Client: The target is elongation factor Ts from Citrifermentans bemidjiense: MSITAAQVNELRKATGAGLMDCKKALTETGGDHEKAIDYLRTKGLAAASKKAGRAATEGLVGSYIHAGGKIGVLVEVNCETDFVAKNENFQGFVKDIAMHIAAASPLYVRREEVPAELIEREKAIYREKAKESGKPAAIIEKILDGQINKFFADICLLEQTYVKDPDKTIQTFLNETIASIGENMSIRRFAKFVLGEGLAKKESDFAAEVAAAVGQ

The starting nanobody is: EVQLVESGGGLVQPGGSLRLSCAASGRMDDYVYVAWYRQAPGKGRELVAGIILDGYTYYADSVKGRFTISRDNAKNTLYLQMNSLRPEDTAVYYCAAGDPGRRGFDLGKASSLSYWGQGTLVTVSS

Consultant: Every structure and binding effect discussed here is computed rather than measured.

Client: Numbering each chain sequentially, what does arginine in place of the binder's Leu53 do?

Consultant: It is predicted to weaken binding. Leu53, in CDR2, nestles against the target's Tyr64, His66, Met99, Ala102 and Ala103. A long, charged side chain probably suits this largely nonpolar patch poorly, though the variant cannot be placed reliably. The starting design remains the template, the best so far and the base for new substitutions.

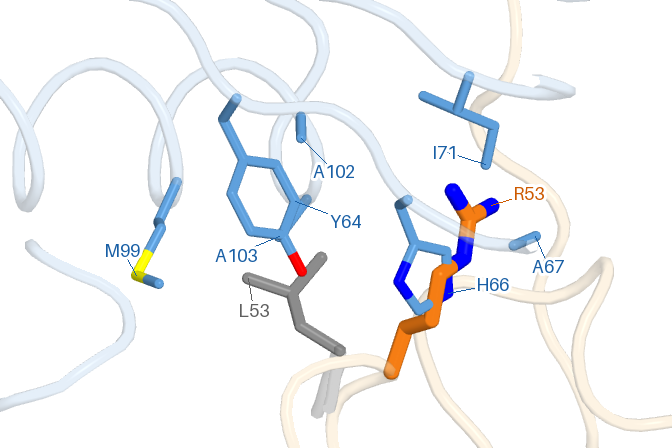
Arginine (orange) in place of Leu53 (gray), overlaid on the earlier pose, with target residues including Tyr64, His66 and Met99 in blue. Each close-up shows one of several predicted models, with close polar atoms joined by dashes; the discussion ignores those that don't recur across predictions.

Client: And isoleucine in place of Val32, in CDR1?

Consultant: That is predicted to be neutral. Valine touches the target's Ala103, and isoleucine also reaches His66, Ile71 and Ala102. The wider contact brings no evident gain, so the template stays.

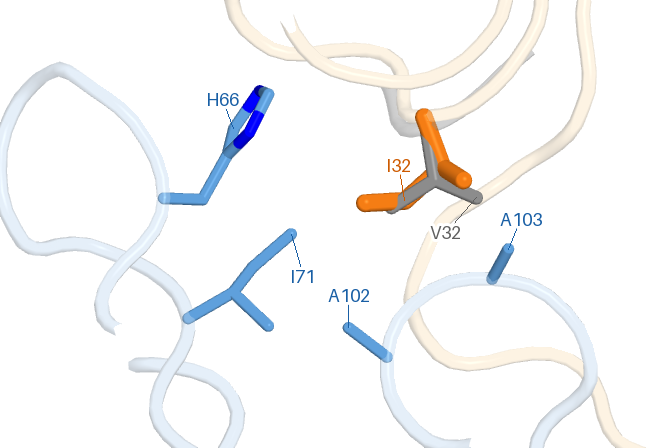
Isoleucine in place of Val32, with target His66, Ile71, Ala102 and Ala103.

Client: What about serine in place of Asp29, lysine in place of Asp54 and methionine in place of Tyr56?

Consultant: Together they score below the template. There, Asp29's backbone hydrogen-bonds to the target's His66, Asp54 bonds to Tyr64 and His66, and Tyr56 rests on Met99 and Lys164. A lysine near the target's Lys164 might be repelled, but no dependable arrangement emerges to check this.

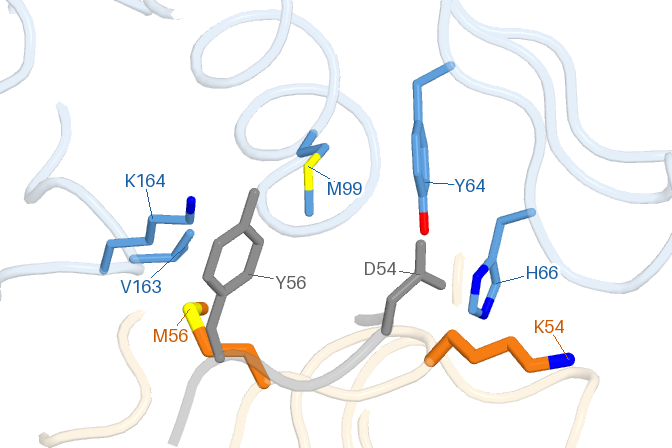
Lysine and methionine in place of Asp54 and Tyr56, with target Tyr64, His66, Met99 and Lys164.

Client: Glycine in place of Asp29, asparagine in place of Leu53 and leucine in place of Tyr58?

Consultant: This set is expected to reduce affinity. Its geometry is uncertain, but it puts a polar group at leucine's nonpolar patch and removes the ring lying against the target's Pro166. Any of the three substitutions could be responsible.

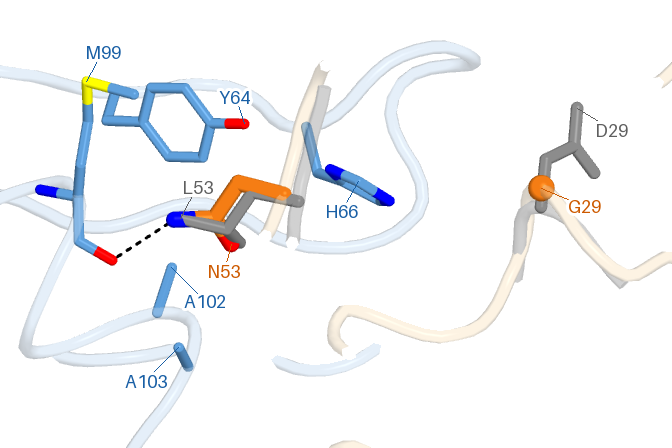
Asparagine and glycine in place of Leu53 and Asp29, with target Tyr64, His66 and Met99.

Client: Serine in place of Leu53, threonine in place of Asp54 and phenylalanine in place of Gly104?

Consultant: The combination is predicted to be deleterious, with no trustworthy model of the complex. Serine offers little of leucine's nonpolar surface, and phenylalanine may disturb the backbone hydrogen bond between CDR3's Gly104 and the target's Ala104.

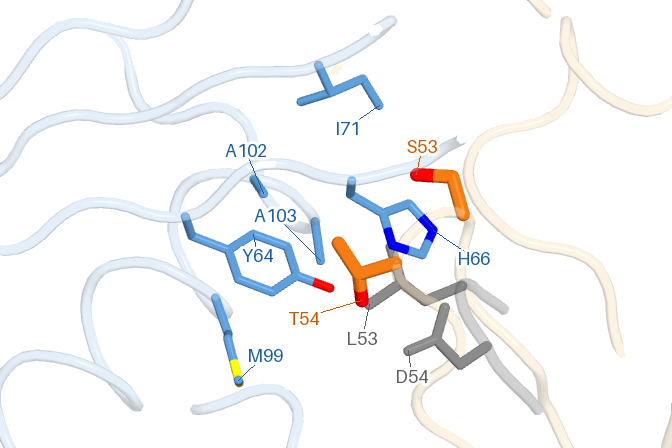
Serine and threonine in place of Leu53 and Asp54, with target Tyr64, His66 and Met99.

Client: Within CDR3, how about alanine in place of Pro100, tyrosine in place of Arg102 and leucine in place of Gly104?

Consultant: Binding is predicted to weaken. Pro100 sits against the target's Ile71 and Val194, its backbone bonding to Ser105 and Lys192, and Arg102's backbone also bonds to Ser105. The loop may lose the shape behind these bonds, though its new contacts are unresolved.

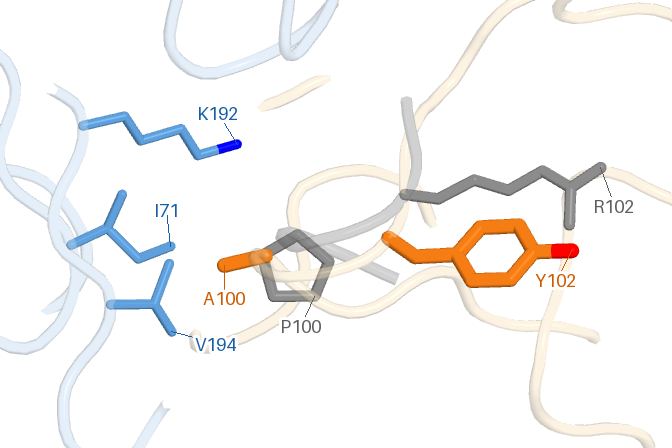
Alanine and tyrosine in place of Pro100 and Arg102, with target Ile71, Lys192 and Val194.

Client: Tryptophan in place of Val32?

Consultant: It scores below the template and finds no convincing fit. Since isoleucine is tolerated, the space beside the target's Ala103 probably accepts one extra carbon but not a double ring.

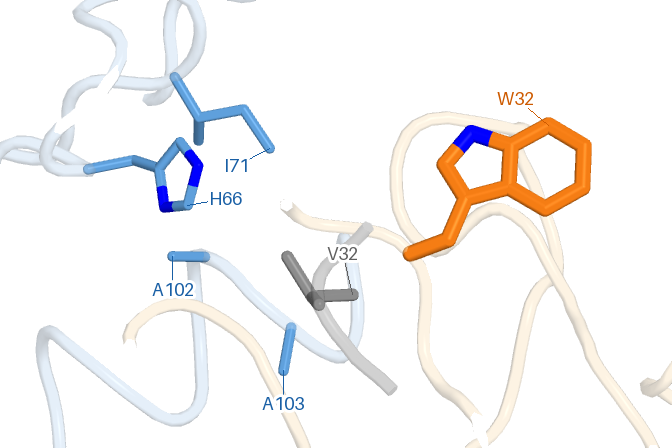
Tryptophan in place of Val32, with target His66, Ile71, Ala102 and Ala103.

Client: Tryptophan in place of Leu53, glutamine in place of Arg102 and isoleucine in place of Lys109?

Consultant: These are expected to reduce affinity, and the binder's placement is unclear. Lys109 has no stable target contact and Arg102 bonds through its backbone, so crowding at leucine's patch is a plausible but unproven cause.

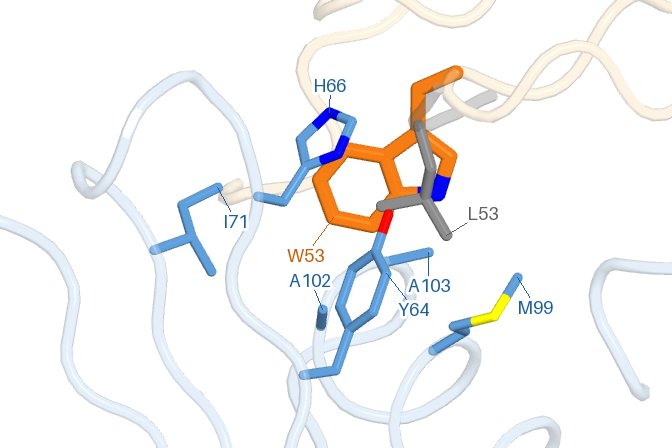
Tryptophan in place of Leu53, with target Tyr64, His66, Met99 and Ala102.

Client: Isoleucine in place of Val32, phenylalanine in place of Tyr56 and lysine in place of Asp106?

Consultant: This trio is predicted to strengthen binding and becomes the template. Ile32 keeps contact with the target's Ala103, Phe56 keeps Lys164 but loses Met99, and Lys106 newly grazes Asp154 and Thr161. The binder's Phe105 leaves the target's Ala104. A positive charge near Asp154 may help, but the contacts do not clearly explain the gain.

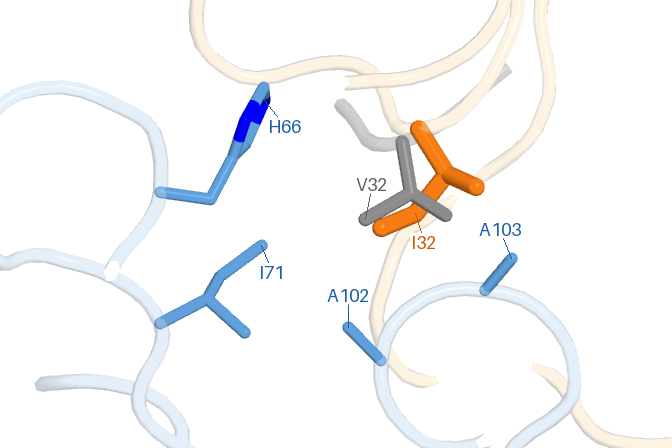
Isoleucine in place of Val32, with target His66, Ile71, Ala102 and Ala103.

Client: What does proline in place of Phe105 do?

Consultant: It is predicted to be deleterious. The phenyl ring lies on the target's Val163, whereas proline meets Ala103 and the binder shifts. Ile32 gains the target's Ile71, but Pro100 loses its backbone bonds to Ser105 and Lys192, suggesting that the new proline distorts CDR3.

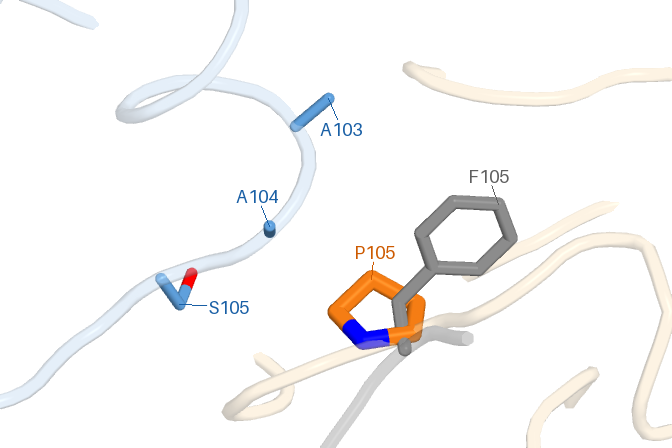
Proline in place of Phe105, the old binder overlaid on the new pose, with target Ala103, Ala104 and Ser105.

Client: Leucine in place of Ile52, tyrosine in place of Gly101, valine in place of Leu107 and proline in place of Ala110?

Consultant: They are expected to enhance affinity, and all four join the template. Gly101 only brushes the target's Ser105, while Tyr101 lies against Val194 and Glu197 and hydrogen-bonds to Leu195's backbone. Leu52 settles onto the target's Val163 and Lys164, where isoleucine just skims Val163, and Pro100 gains contact with Val194. Val107 makes little contact and Pro110 nothing lasting. Tyr101 and Leu52 look the likeliest contributors, but neither is tested alone.

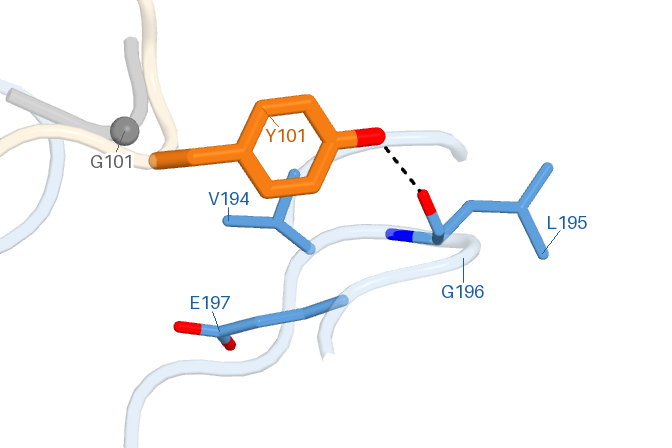
Tyrosine in place of Gly101, with target Val194, Leu195 and Glu197.

Client: Histidine in place of Tyr58, in CDR2?

Consultant: It scores above the template and is carried forward. Tyrosine here bonds to the backbones of the target's Val163 and Lys164 and leans on Lys164. Histidine keeps only the Val163 bond, but the binder's Val107 now reaches the target's Pro166. Perhaps the smaller ring lets CDR3 settle closer.

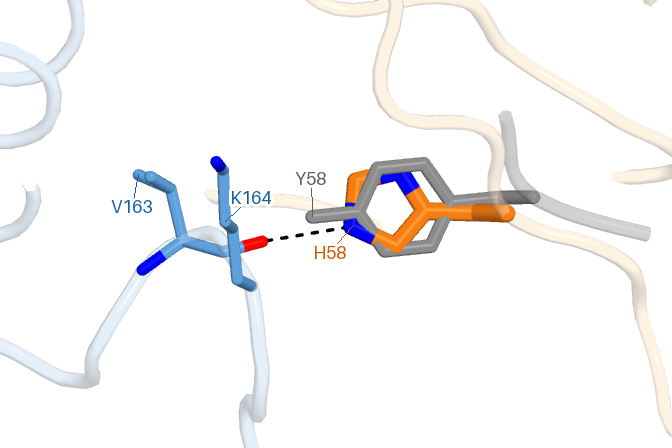
Histidine in place of Tyr58, with target Val163 and Lys164.

Client: Tyrosine in place of Gly108?

Consultant: This substitution is predicted to weaken binding. Unlike glycine, tyrosine reaches the target's Pro166, and Gly104 regains its backbone bond to Ala104. However, Asp29 loses a hydrogen bond to the target's His66, His58 its bond to Val163, and Phe105 its contact with Ala103. The added bulk seems to unsettle the wider interface.

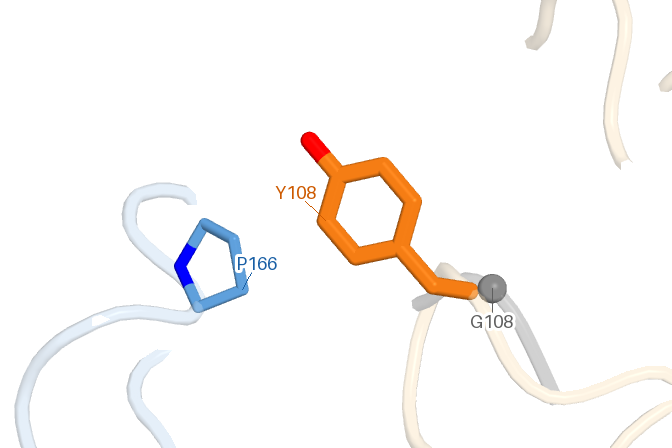
Tyrosine in place of Gly108, with target Pro166.

Client: And proline in place of Phe105 on this template?

Consultant: It scores far below the template, with no credible bound arrangement. Phe105 here spans the target's Ala103 and Val163. Proline removes the aromatic ring and constrains the backbone, and either could matter.

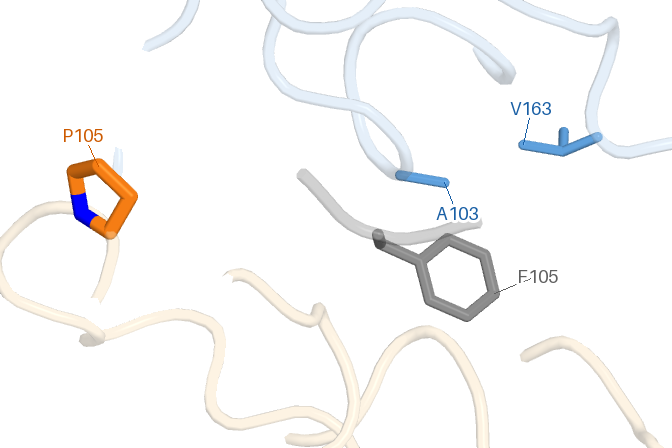
Proline in place of Phe105, overlaid on the earlier pose, with target Ala103 and Val163.

Client: Serine in place of Asp29, asparagine in place of Asp30, isoleucine in place of Leu53 and tryptophan in place of Val107?

Consultant: These are expected to reduce affinity sharply. Position 29 loses its hydrogen bonds to the target's His66, and position 30 its salt bridge to Lys70. Ile53 retains His66 but loses Tyr64, Met99 and Ala102. Trp107 trades packing against Val163 and Pro166 for a bond to Val163's backbone, which His58 loses. Phe105 leaves Ala103 too. New contacts from the binder's Ile32 and Tyr33 apparently cannot compensate.

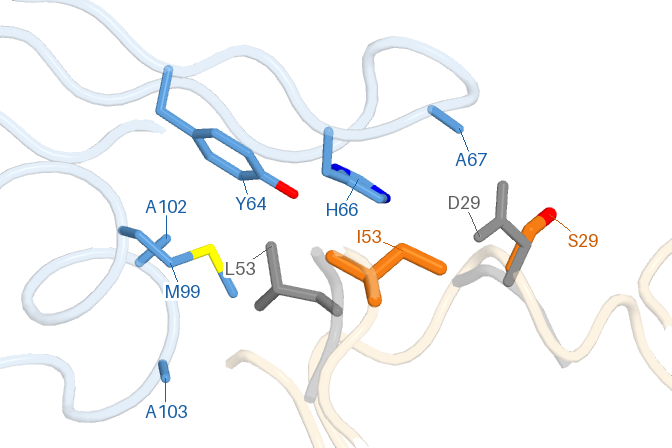
Isoleucine and serine in place of Leu53 and Asp29, with target Tyr64, His66, Ala67 and Met99.

Client: Isoleucine in place of Gly104?

Consultant: That is predicted to be deleterious. Glycine lightly touches the target's Ala104, while isoleucine meets Asp154, and Asp29 loses a bond to His66. The loop may need glycine's small size or flexibility.

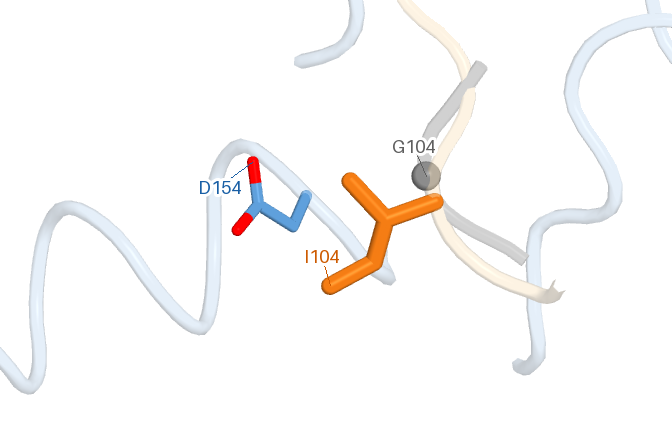
Isoleucine in place of Gly104, with target Asp154.

Client: Which design is best overall?

Consultant: The one from the His58 trial, which also carries Ile32, Leu52, Phe56, Tyr101, Lys106, Val107 and Pro110. It scores far above the start, with moderate confidence in its predicted interface: EVQLVESGGGLVQPGGSLRLSCAASGRMDDYIYVAWYRQAPGKGRELVAGILLDGFTHYADSVKGRFTISRDNAKNTLYLQMNSLRPEDTAVYYCAAGDPYRRGFKVGKPSSLSYWGQGTLVTVSS

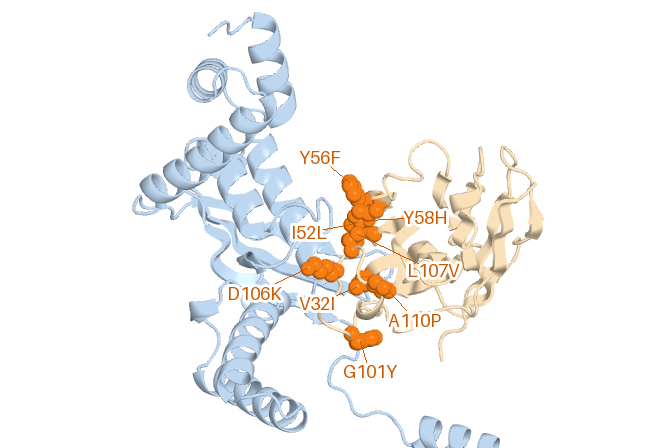
The final complex, target pale blue and binder pale orange, with side chains that differ from the start as orange spheres.

Client: What does this target want from a binder?

Consultant: The predictions favor leucine at 53 against the target's Tyr64, His66 and Met99, a modest aliphatic residue at 32 beside Ala103, and phenylalanine at 105 across Ala103 and Val163. Histidine is preferred to tyrosine at 58, bonding to Val163's backbone.

With support only from contacts and grouped substitutions, they also favor Pro100 and Tyr101 by the target's Val194, nonpolar residues at 52, 56 and 107 around Val163 and Lys164, and aspartates at 29, 30 and 54 facing His66, Lys70 and Lys164. They disfavor arginine at 53, tryptophan at 32, proline at 105, and bulky replacements for the binder's Gly104 and Gly108.